The binder covers a mixed surface on YycN, a putative N-acetyltransferase from Ferrimicrobium: two helices carrying both polar and hydrophobic side chains, a neighboring patch of strands rich in tryptophan, and nearby loops. It is a 68-residue minibinder with three helices and a C-terminal tail.

Target sequence: MATMTFLEFDQQARESWLLTMQASYVRELLSVGISQVEADANAAASYSRTFPDGVPAPGQLAGWAISGHERVGELWVGPNGPDHRVWWVWWVQTYEPYRGKGYGRQLMELCDRLAKENSATALGLQVFANNPIARSLYNSVGYKEMTIVMQKDLN

Starting binder: MTIDEEAEEILRRVLQLPEEKQIKTFYDELKKLKKKYEEKGEKVIFEDLFSRYIFQLPRPGKDALENL

Structure prediction before any mutation:
């Protein structure tokens, strides 16, 4: 039906998105016992590396996924390291009202198109083992698990 | 060995830990690495070192796709 398209964040939307991303990450760092001062500094540095002065570093793409005239999700893809032909899905999210309707697959296919259009030859990601819905989707769209760490409780 | 080569080794080990321990362990190990290299006379800005690798660890919400 409608082809999903990418709308890169403009400056104002990107600034708002970065604030949200940083705040969420600060909360995560605090939750594991890192001090407020260190959490703030490290979260700011992490997002400033990829969005220096709020501007995407070369190759980094962050924006909305559009279906019809609706913003159904958001994504961030871009190079992982100095080899700009290896890209990573840094963030991918279907907005809650649009979940369970097939948009997640289209969002992943959009990431593929963006990476290919920018001459990437590989696209990787990291996912928690306890996220079977995401893992099932990634397998269905062609991702292969490179390394699997397994642990067994003996107590 | 360079600080980045050691940081990558630390990252590989950390990724084998339970998910809830990965960020704090990586943070603590990089603090030790910073101290090691400063004792060798190098200037190390912790936030620069940390920021190069931390997004390779899984994050809550990144995969919040309830997709079909």
């Amino acid at each position: 039906m409608a082809t999903m398209t990418f709308l890169e964040f403009d400056q104002q939307a990107r600034e708002s998105w970065l604030l949200t991303m940083q705040a969420s990450y600060v909360r995560e760092l605090l939750s594991v016992g890192i001090s407020q001062v260190e959490a703030d500094a490290n979260a700011a540095a992490s997002y400033s590396r990829t969005f220096p002065d709020g501007v995407p570093a070369p190759g980094q793409l962050a924006g909305w996924a559009i279906s019809g005239h609706e913003r159904v999700g958001e994504l961030w893809v871009g190079p992982n390291g100095p080899d700009h032909r290896v890209w990573w899905v840094w963030w991918v999210q279907t907005y809650e009202p649009y979940r369970g309707k097939g948009y997640g697959r289209q969002l992943m296919e959009l990431c593929d198109r963006l990476a290919k259009e920018n001459s990437a030859t590989a696209l990787g990601l990291q996912v928690f083992a306890n996220n079977p819905i995401a893992r099932s989707l990634y397998n269905s769209v062609g991702y292969k698990e490179m390394t699997i760490v397994m642990q067994k409780d003996l107590n | 060995m360079t600080i980045d080569e050691e940081a990558e080794e630390i990252l590989r080990r950390v990724l084998q830990l339970p998910e809830e321990k990965q960020i704090k362990t990586f943070y603590d190990e990089l603090k030790k690495l910073k101290k090691k290299y400063e004792e060798k006379g190098e200037k190390v800005i912790f936030e620069d070192l940390f920021s190069r690798y931390i997004f390779q660890l899984p994050r809550p919400g990144k995969d919040a796709l309830e997709n079909l």

Every structure here is computed, and each gain, loss or tie is likewise an estimate, not a measurement. Each candidate is built on the best design so far, the baseline, and compared with it.

## Candidate 1: Ser51

Scoring of serine 51 to threonine places its predicted binding below the baseline. Ser51, in the binder's third helix, sits against the target's Ala45 and Ser46 and hydrogen bonds to Arg49. Threonine keeps the hydroxyl, but the complex can no longer be modelled reliably. Its extra methyl may crowd a close helix-to-helix fit.

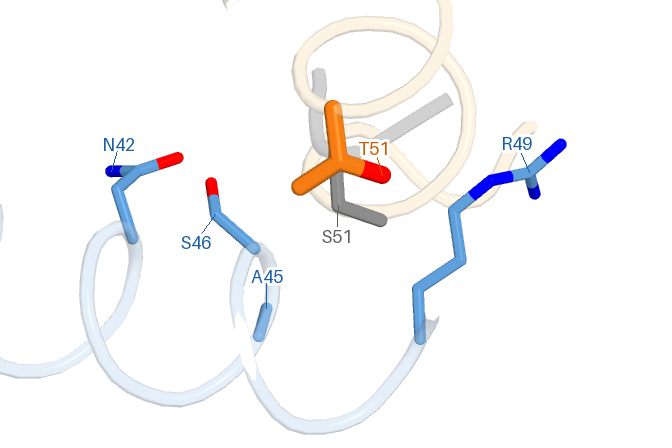
Serine 51 to threonine beside the target's Ala45, Ser46 and Arg49, with the old side chain gray, the new one orange and target residues blue. These views use one predicted model apiece and draw its polar contacts as dashes; some don't hold up in repeat predictions, and the text doesn't count them.

## Candidate 2: Glu20

Given glutamate 20 to aspartate, the model would expect essentially unaltered binding. Either side chain on this second-helix position only grazes the target's Val32, so shortening it while keeping the charge probably gives up little. Glu20 stays.

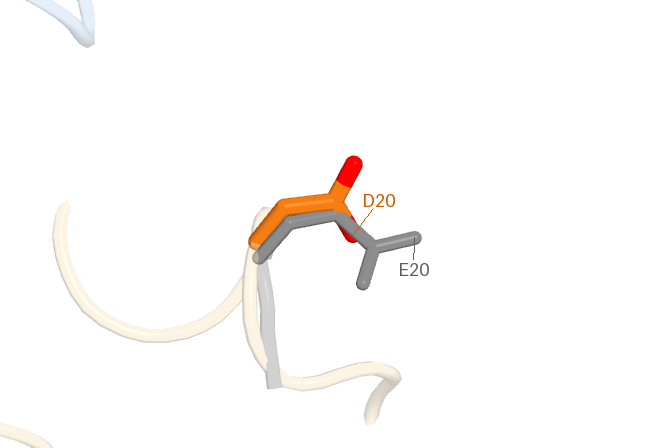
Glutamate 20 to aspartate, with no target residue close enough to draw.

## Candidate 3: Lys62

Here is the call for lysine 62 to methionine: predicted binding is flat. In the tail, Lys62 lies against the target's Trp90 and Trp91 and hydrogen bonds to the Gln126 backbone. Methionine loses that bond but touches the whole stretch from Val89 to Val92. Hydrophobic contact may offset the polar loss, and the baseline keeps lysine.

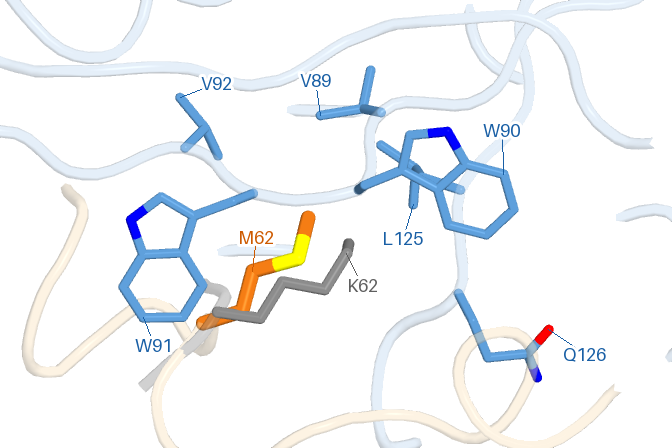
Lysine 62 to methionine near the target's Trp90, Trp91, Val92 and Gln126.

## Candidate 4: Phe46

Phenylalanine 46 to isoleucine scores below the baseline for predicted binding. The ring, on the third helix, rests against the target's Asn42, while the isoleucine variant has no dependable placement. A beta-branched side chain may fit the helix less well or fill the space differently, but the contacts cannot settle which.

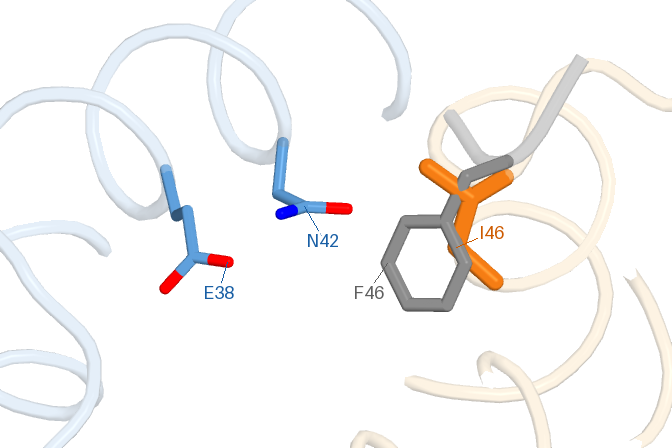
Phenylalanine 46 to isoleucine beside the target's Glu38 and Asn42.

## Candidate 5: Phe55

With phenylalanine 55 to histidine, the model expects greatly diminished binding. Phe55 reaches from the third helix into a largely aromatic pocket formed by the target's Tyr25, Ser46, Tyr47, Trp76 and Trp90. With histidine, the binder's position becomes uncertain. A smaller, polar ring likely fills this pocket poorly and costs more to pull out of water.

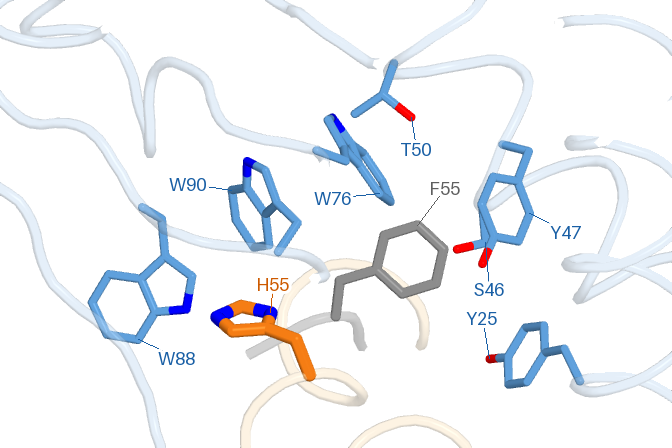
Phenylalanine 55 to histidine among the target's Tyr25, Tyr47, Trp76 and Trp90.

## Candidate 6: Pro58

The call for proline 58 to tyrosine is that predicted binding goes up. Pro58, just past the third helix, touches the target's Gln126 and Phe128. The binding pose shifts, and tyrosine instead lies against the target's Tyr25 and Glu28, hydrogen bonding to the Tyr25 backbone. A broad ring with a polar tip plausibly suits that helix face.

The binder's neighboring residues move too: Arg59 trades Tyr25 for a hydrogen bond to Gln126, and Pro60 trades Glu28 for Trp76. Its Phe46 also leaves the target's Asn42, so the gain may reflect the whole rearrangement. Tyr58 joins the baseline.

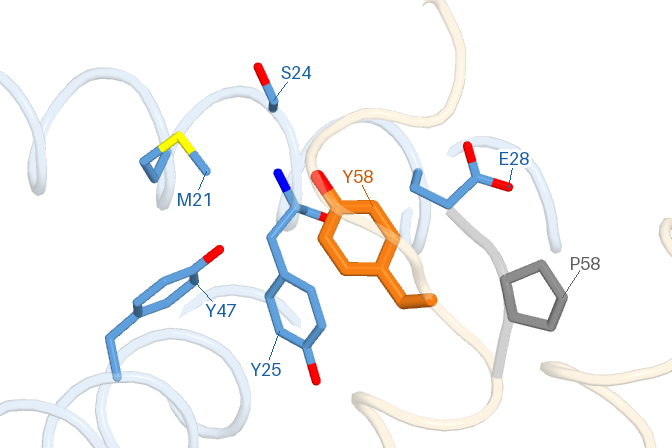
Proline 58 to tyrosine near the target's Ser24, Tyr25 and Glu28, with the old binder laid onto the new pose.

## Candidate 7: Glu66

Scoring puts glutamate 66 to arginine far below the baseline in predicted binding. Glu66, in the tail, has no consistent partner on the target. Arginine finds a hydrogen bond to the target's Asn130, while the binder's Tyr58 loses its bond to the Tyr25 backbone. The charge reversal may disturb the tail, though these contacts hardly explain so large a drop.

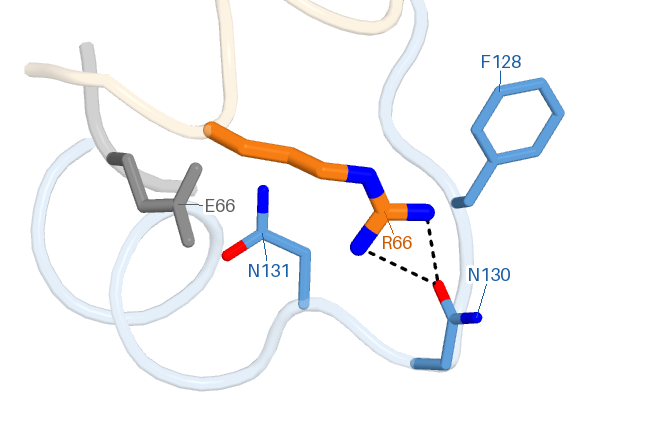
Glutamate 66 to arginine near the target's Phe128, Asn130 and Asn131, with the old binder laid onto the new pose.

## Candidate 8: Arg12

Given arginine 12 to asparagine, binding is expected to stay about the same. Neither residue at this first-helix position makes lasting contact with the target, which probably explains why losing the charge matters so little. Arg12 is retained.

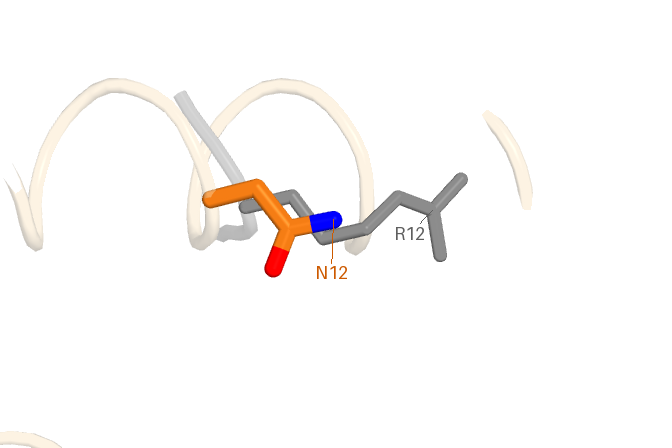
Arginine 12 to asparagine, with no target residue near enough to show.

## Candidate 9: Arg52, Glu66 and Leu68

Here is the call for arginine 52 to proline, glutamate 66 to aspartate and leucine 68 to glutamine together: predicted binding is sharply down. Arg52 sits against the target's Arg49 despite their like charges, and Glu66 has no regular partner. Leu68 nestles among the target's Val92, Gly104, Leu137 and Tyr138.

The variant yields no trustworthy arrangement. Proline could break the third helix, and glutamine could spoil a hydrophobic anchor, but the loss cannot be assigned to any one mutation.

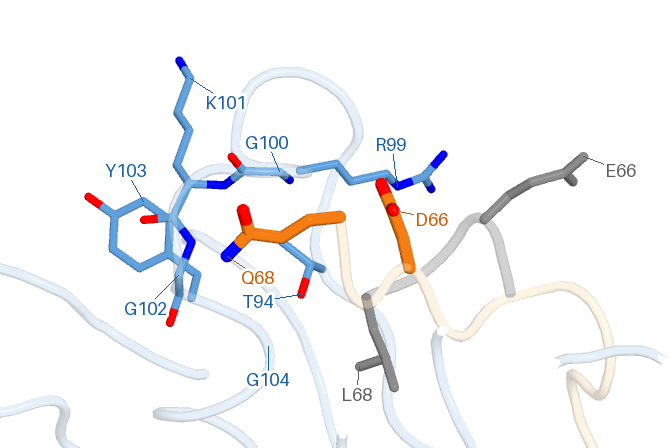
Leucine 68 to glutamine and glutamate 66 to aspartate near the target's Thr94, Arg99 and Gly104, with the variant laid onto the earlier pose.

## Candidate 10: Asn67

Asparagine 67 to aspartate scores below the baseline for predicted binding. Asn67, near the tail's end, only brushes the target's Thr94 and Arg99. Aspartate forms a salt bridge with Arg99, but the binder's Leu68 loses contact with the target's Tyr138. An exposed ion pair is often worth little, and may not repay the disturbed packing next door.

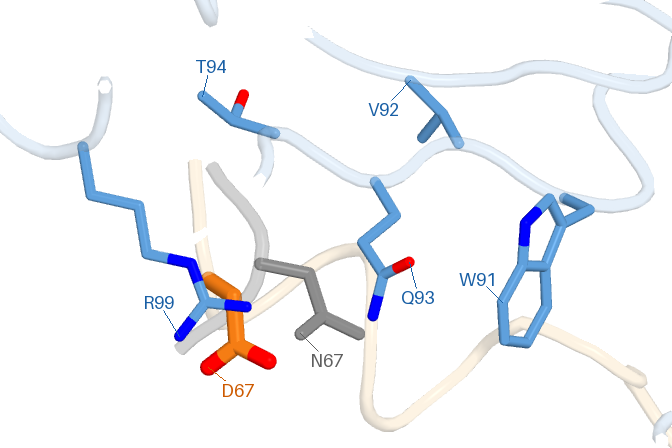
Asparagine 67 to aspartate beside the target's Gln93, Thr94 and Arg99.

## Candidate 11: Arg59

For arginine 59 to asparagine, the model expects little change in binding. The tail's Arg59 hydrogen bonds to the target's Gln126, whereas asparagine simply touches Gln126 and Trp90. The binder also loses Phe55's contact with Trp76 and Tyr58's bond to the Tyr25 backbone, suggesting that neither is indispensable. Arg59 remains.

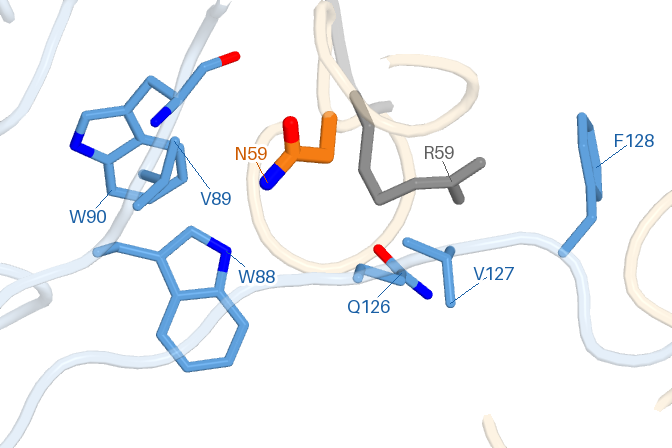
Arginine 59 to asparagine near the target's Trp90, Gln126 and Phe128.

## Candidate 12: Gln16, Tyr27 and Glu47

The call for glutamine 16 to methionine, tyrosine 27 to tryptophan and glutamate 47 to aspartate is that predicted binding is up. On the first helix, methionine firms up a glancing contact with the target's Val149. On the second, tryptophan gives up tyrosine's hydrogen bond to the target's Glu38 but spreads across Ile34, Glu38 and Asn42. On the third, the shorter aspartate leaves the target's Ala41 and gains a hydrogen bond to Asn42.

Broader packing and a well-placed acceptor could both help, although no mutation is isolated. Some contacts lapse, including that between the binder's Phe55 and the target's Tyr25. All three mutations carry forward.

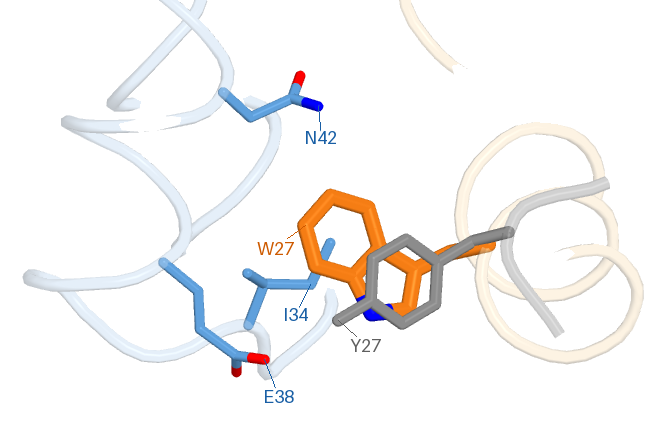
Tyrosine 27 to tryptophan beside the target's Ile34, Glu38 and Asn42.

## Candidate 13: Phe50

Scoring of phenylalanine 50 to glutamine places predicted binding well below the baseline. The third-helix ring leans on the target's Asn42, which glutamine scarcely reaches. The binder's Asp47 also loses its hold on Asn42, and new second-helix contacts do not compensate. The ring may brace this patch, showing that a polar target residue need not prefer a polar neighbor.

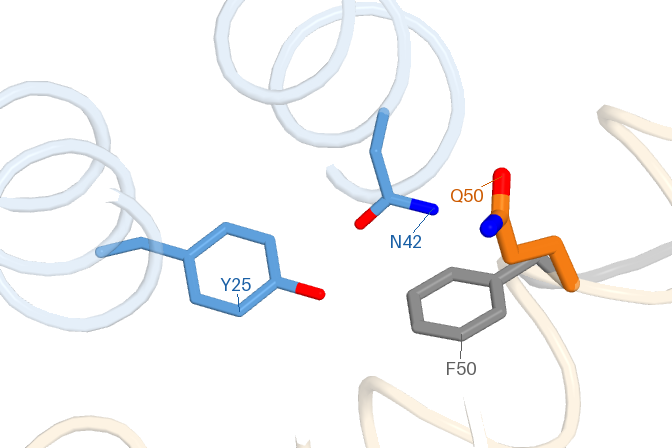
Phenylalanine 50 to glutamine near the target's Tyr25 and Asn42.

## Candidate 14: Ile23

Given isoleucine 23 to arginine, the model would expect much weaker binding. Ile23, on the second helix, rests against the target's Glu28, and arginine turns this into a salt bridge. Other contacts are gained too, so they do not explain the result. Possibly burying a long, charged side chain here costs more than the pairing returns.

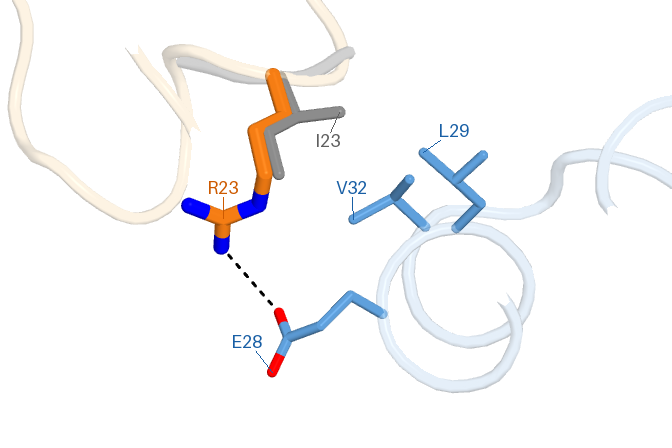
Isoleucine 23 to arginine beside the target's Glu28, Leu29 and Val32.

## Candidate 15: Met16, Asp47 and Tyr58

Here is the call for methionine 16 to arginine, aspartate 47 to valine and tyrosine 58 to isoleucine: predicted binding is steeply down. Arg16 lets go of the target's Val149. Val47 touches the target's Ala41, Asn42 and Ala45 but cannot keep the hydrogen bond to Asn42. Ile58 contacts the target's Tyr25, Glu28 and Leu29, without the backbone bond. Extra nonpolar contact apparently fails to cover these losses, though their individual shares are unknown.

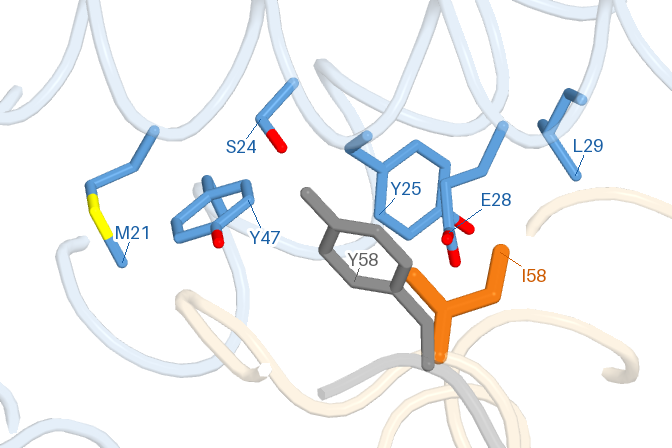
Tyrosine 58 to isoleucine near the target's Ser24, Tyr25, Glu28 and Leu29.

## Candidate 16: Leu65

Leucine 65 to lysine scores above the baseline for predicted binding. In the current tail arrangement, leucine touches the target's Leu137, while lysine lies against Asn131. Elsewhere, the binder's Tyr58 gains a hydrogen bond to the target's Ser24, Pro60 regains Trp76, and Lys62 meets Glu28. Lysine forms no salt bridge itself, so it may help by favoring a better path for the tail. It enters the baseline.

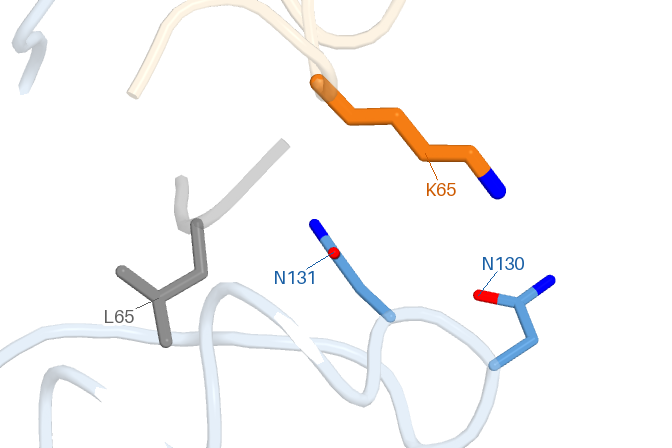
Leucine 65 to lysine near the target's Asn130 and Asn131, with the old binder laid onto the new pose.

## Candidate 17: Pro60

With proline 60 to leucine, the model expects a large fall in binding. Proline sits against the target's Trp76, whereas leucine moves to Trp91. The binder also loses the hydrogen bonds from Tyr58 to Ser24 and from Gln56's backbone to Gln126, along with Ser51's contact with Arg49. Proline's rigidity probably helps hold the loop in register, so it stays.

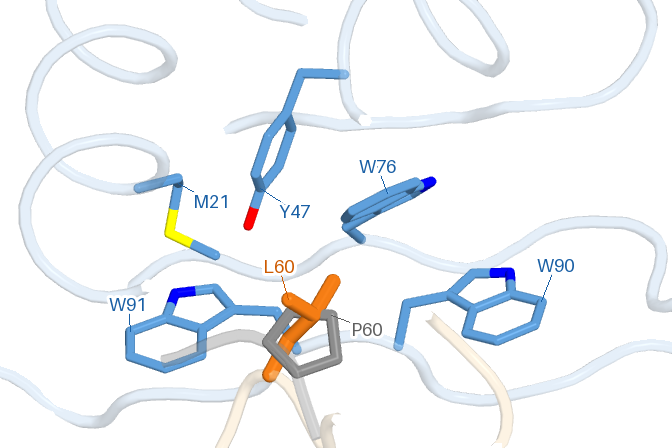
Proline 60 to leucine among the target's Trp76, Trp90 and Trp91.

## What the target wants

The best design overall is candidate 16, predicted to bind far better than the start through a confidently modelled interface. It carries Met16, Trp27, Asp47, Tyr58 and Lys65.

Final binder: MTIDEEAEEILRRVLMLPEEKQIKTFWDELKKLKKKYEEKGEKVIFDDLFSRYIFQLYRPGKDAKENL

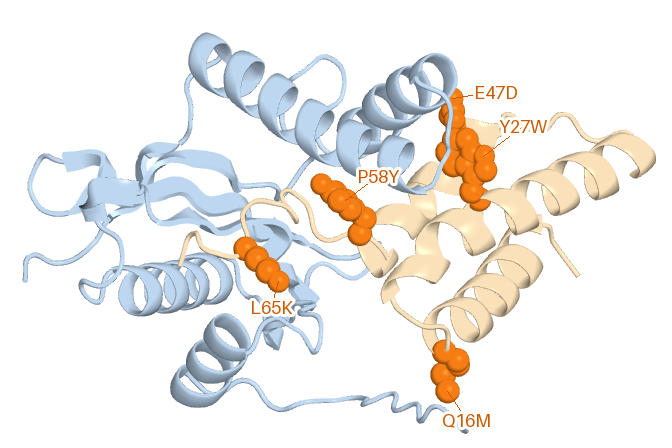
The final complex, with the target pale blue, the binder pale orange and side chains that differ from the start as orange spheres.

The predictions favor a hydrophobic ring at binder position 55, against the target's Tyr47 and Trp90, and another at 50, beside Asn42. They also prefer phenylalanine at 46, small serine at 51 and nonpolar isoleucine at 23. Trp27 and Asp47 engage the target's Asn42 region but are supported only as a package with Met16, which shows no contact in the final model.

In the tail, the predictions favor tyrosine at 58 against the target's Ser24, Tyr25 and Glu28, rigid proline at 60 against Trp76, and lysine at 65. The binder's Leu68 occupies a hydrophobic site, though it is never tested alone. Positions 12, 20, 59 and 62 tolerate the substitutions tried.

The predictions argue against polar replacements for Phe50 and Phe55, branching at 51 and replacing Pro60 with leucine. They also caution against trusting a new polar contact by itself: Arg23, Arg66 and Asp67 each give the binder one, and each lowers its predicted binding.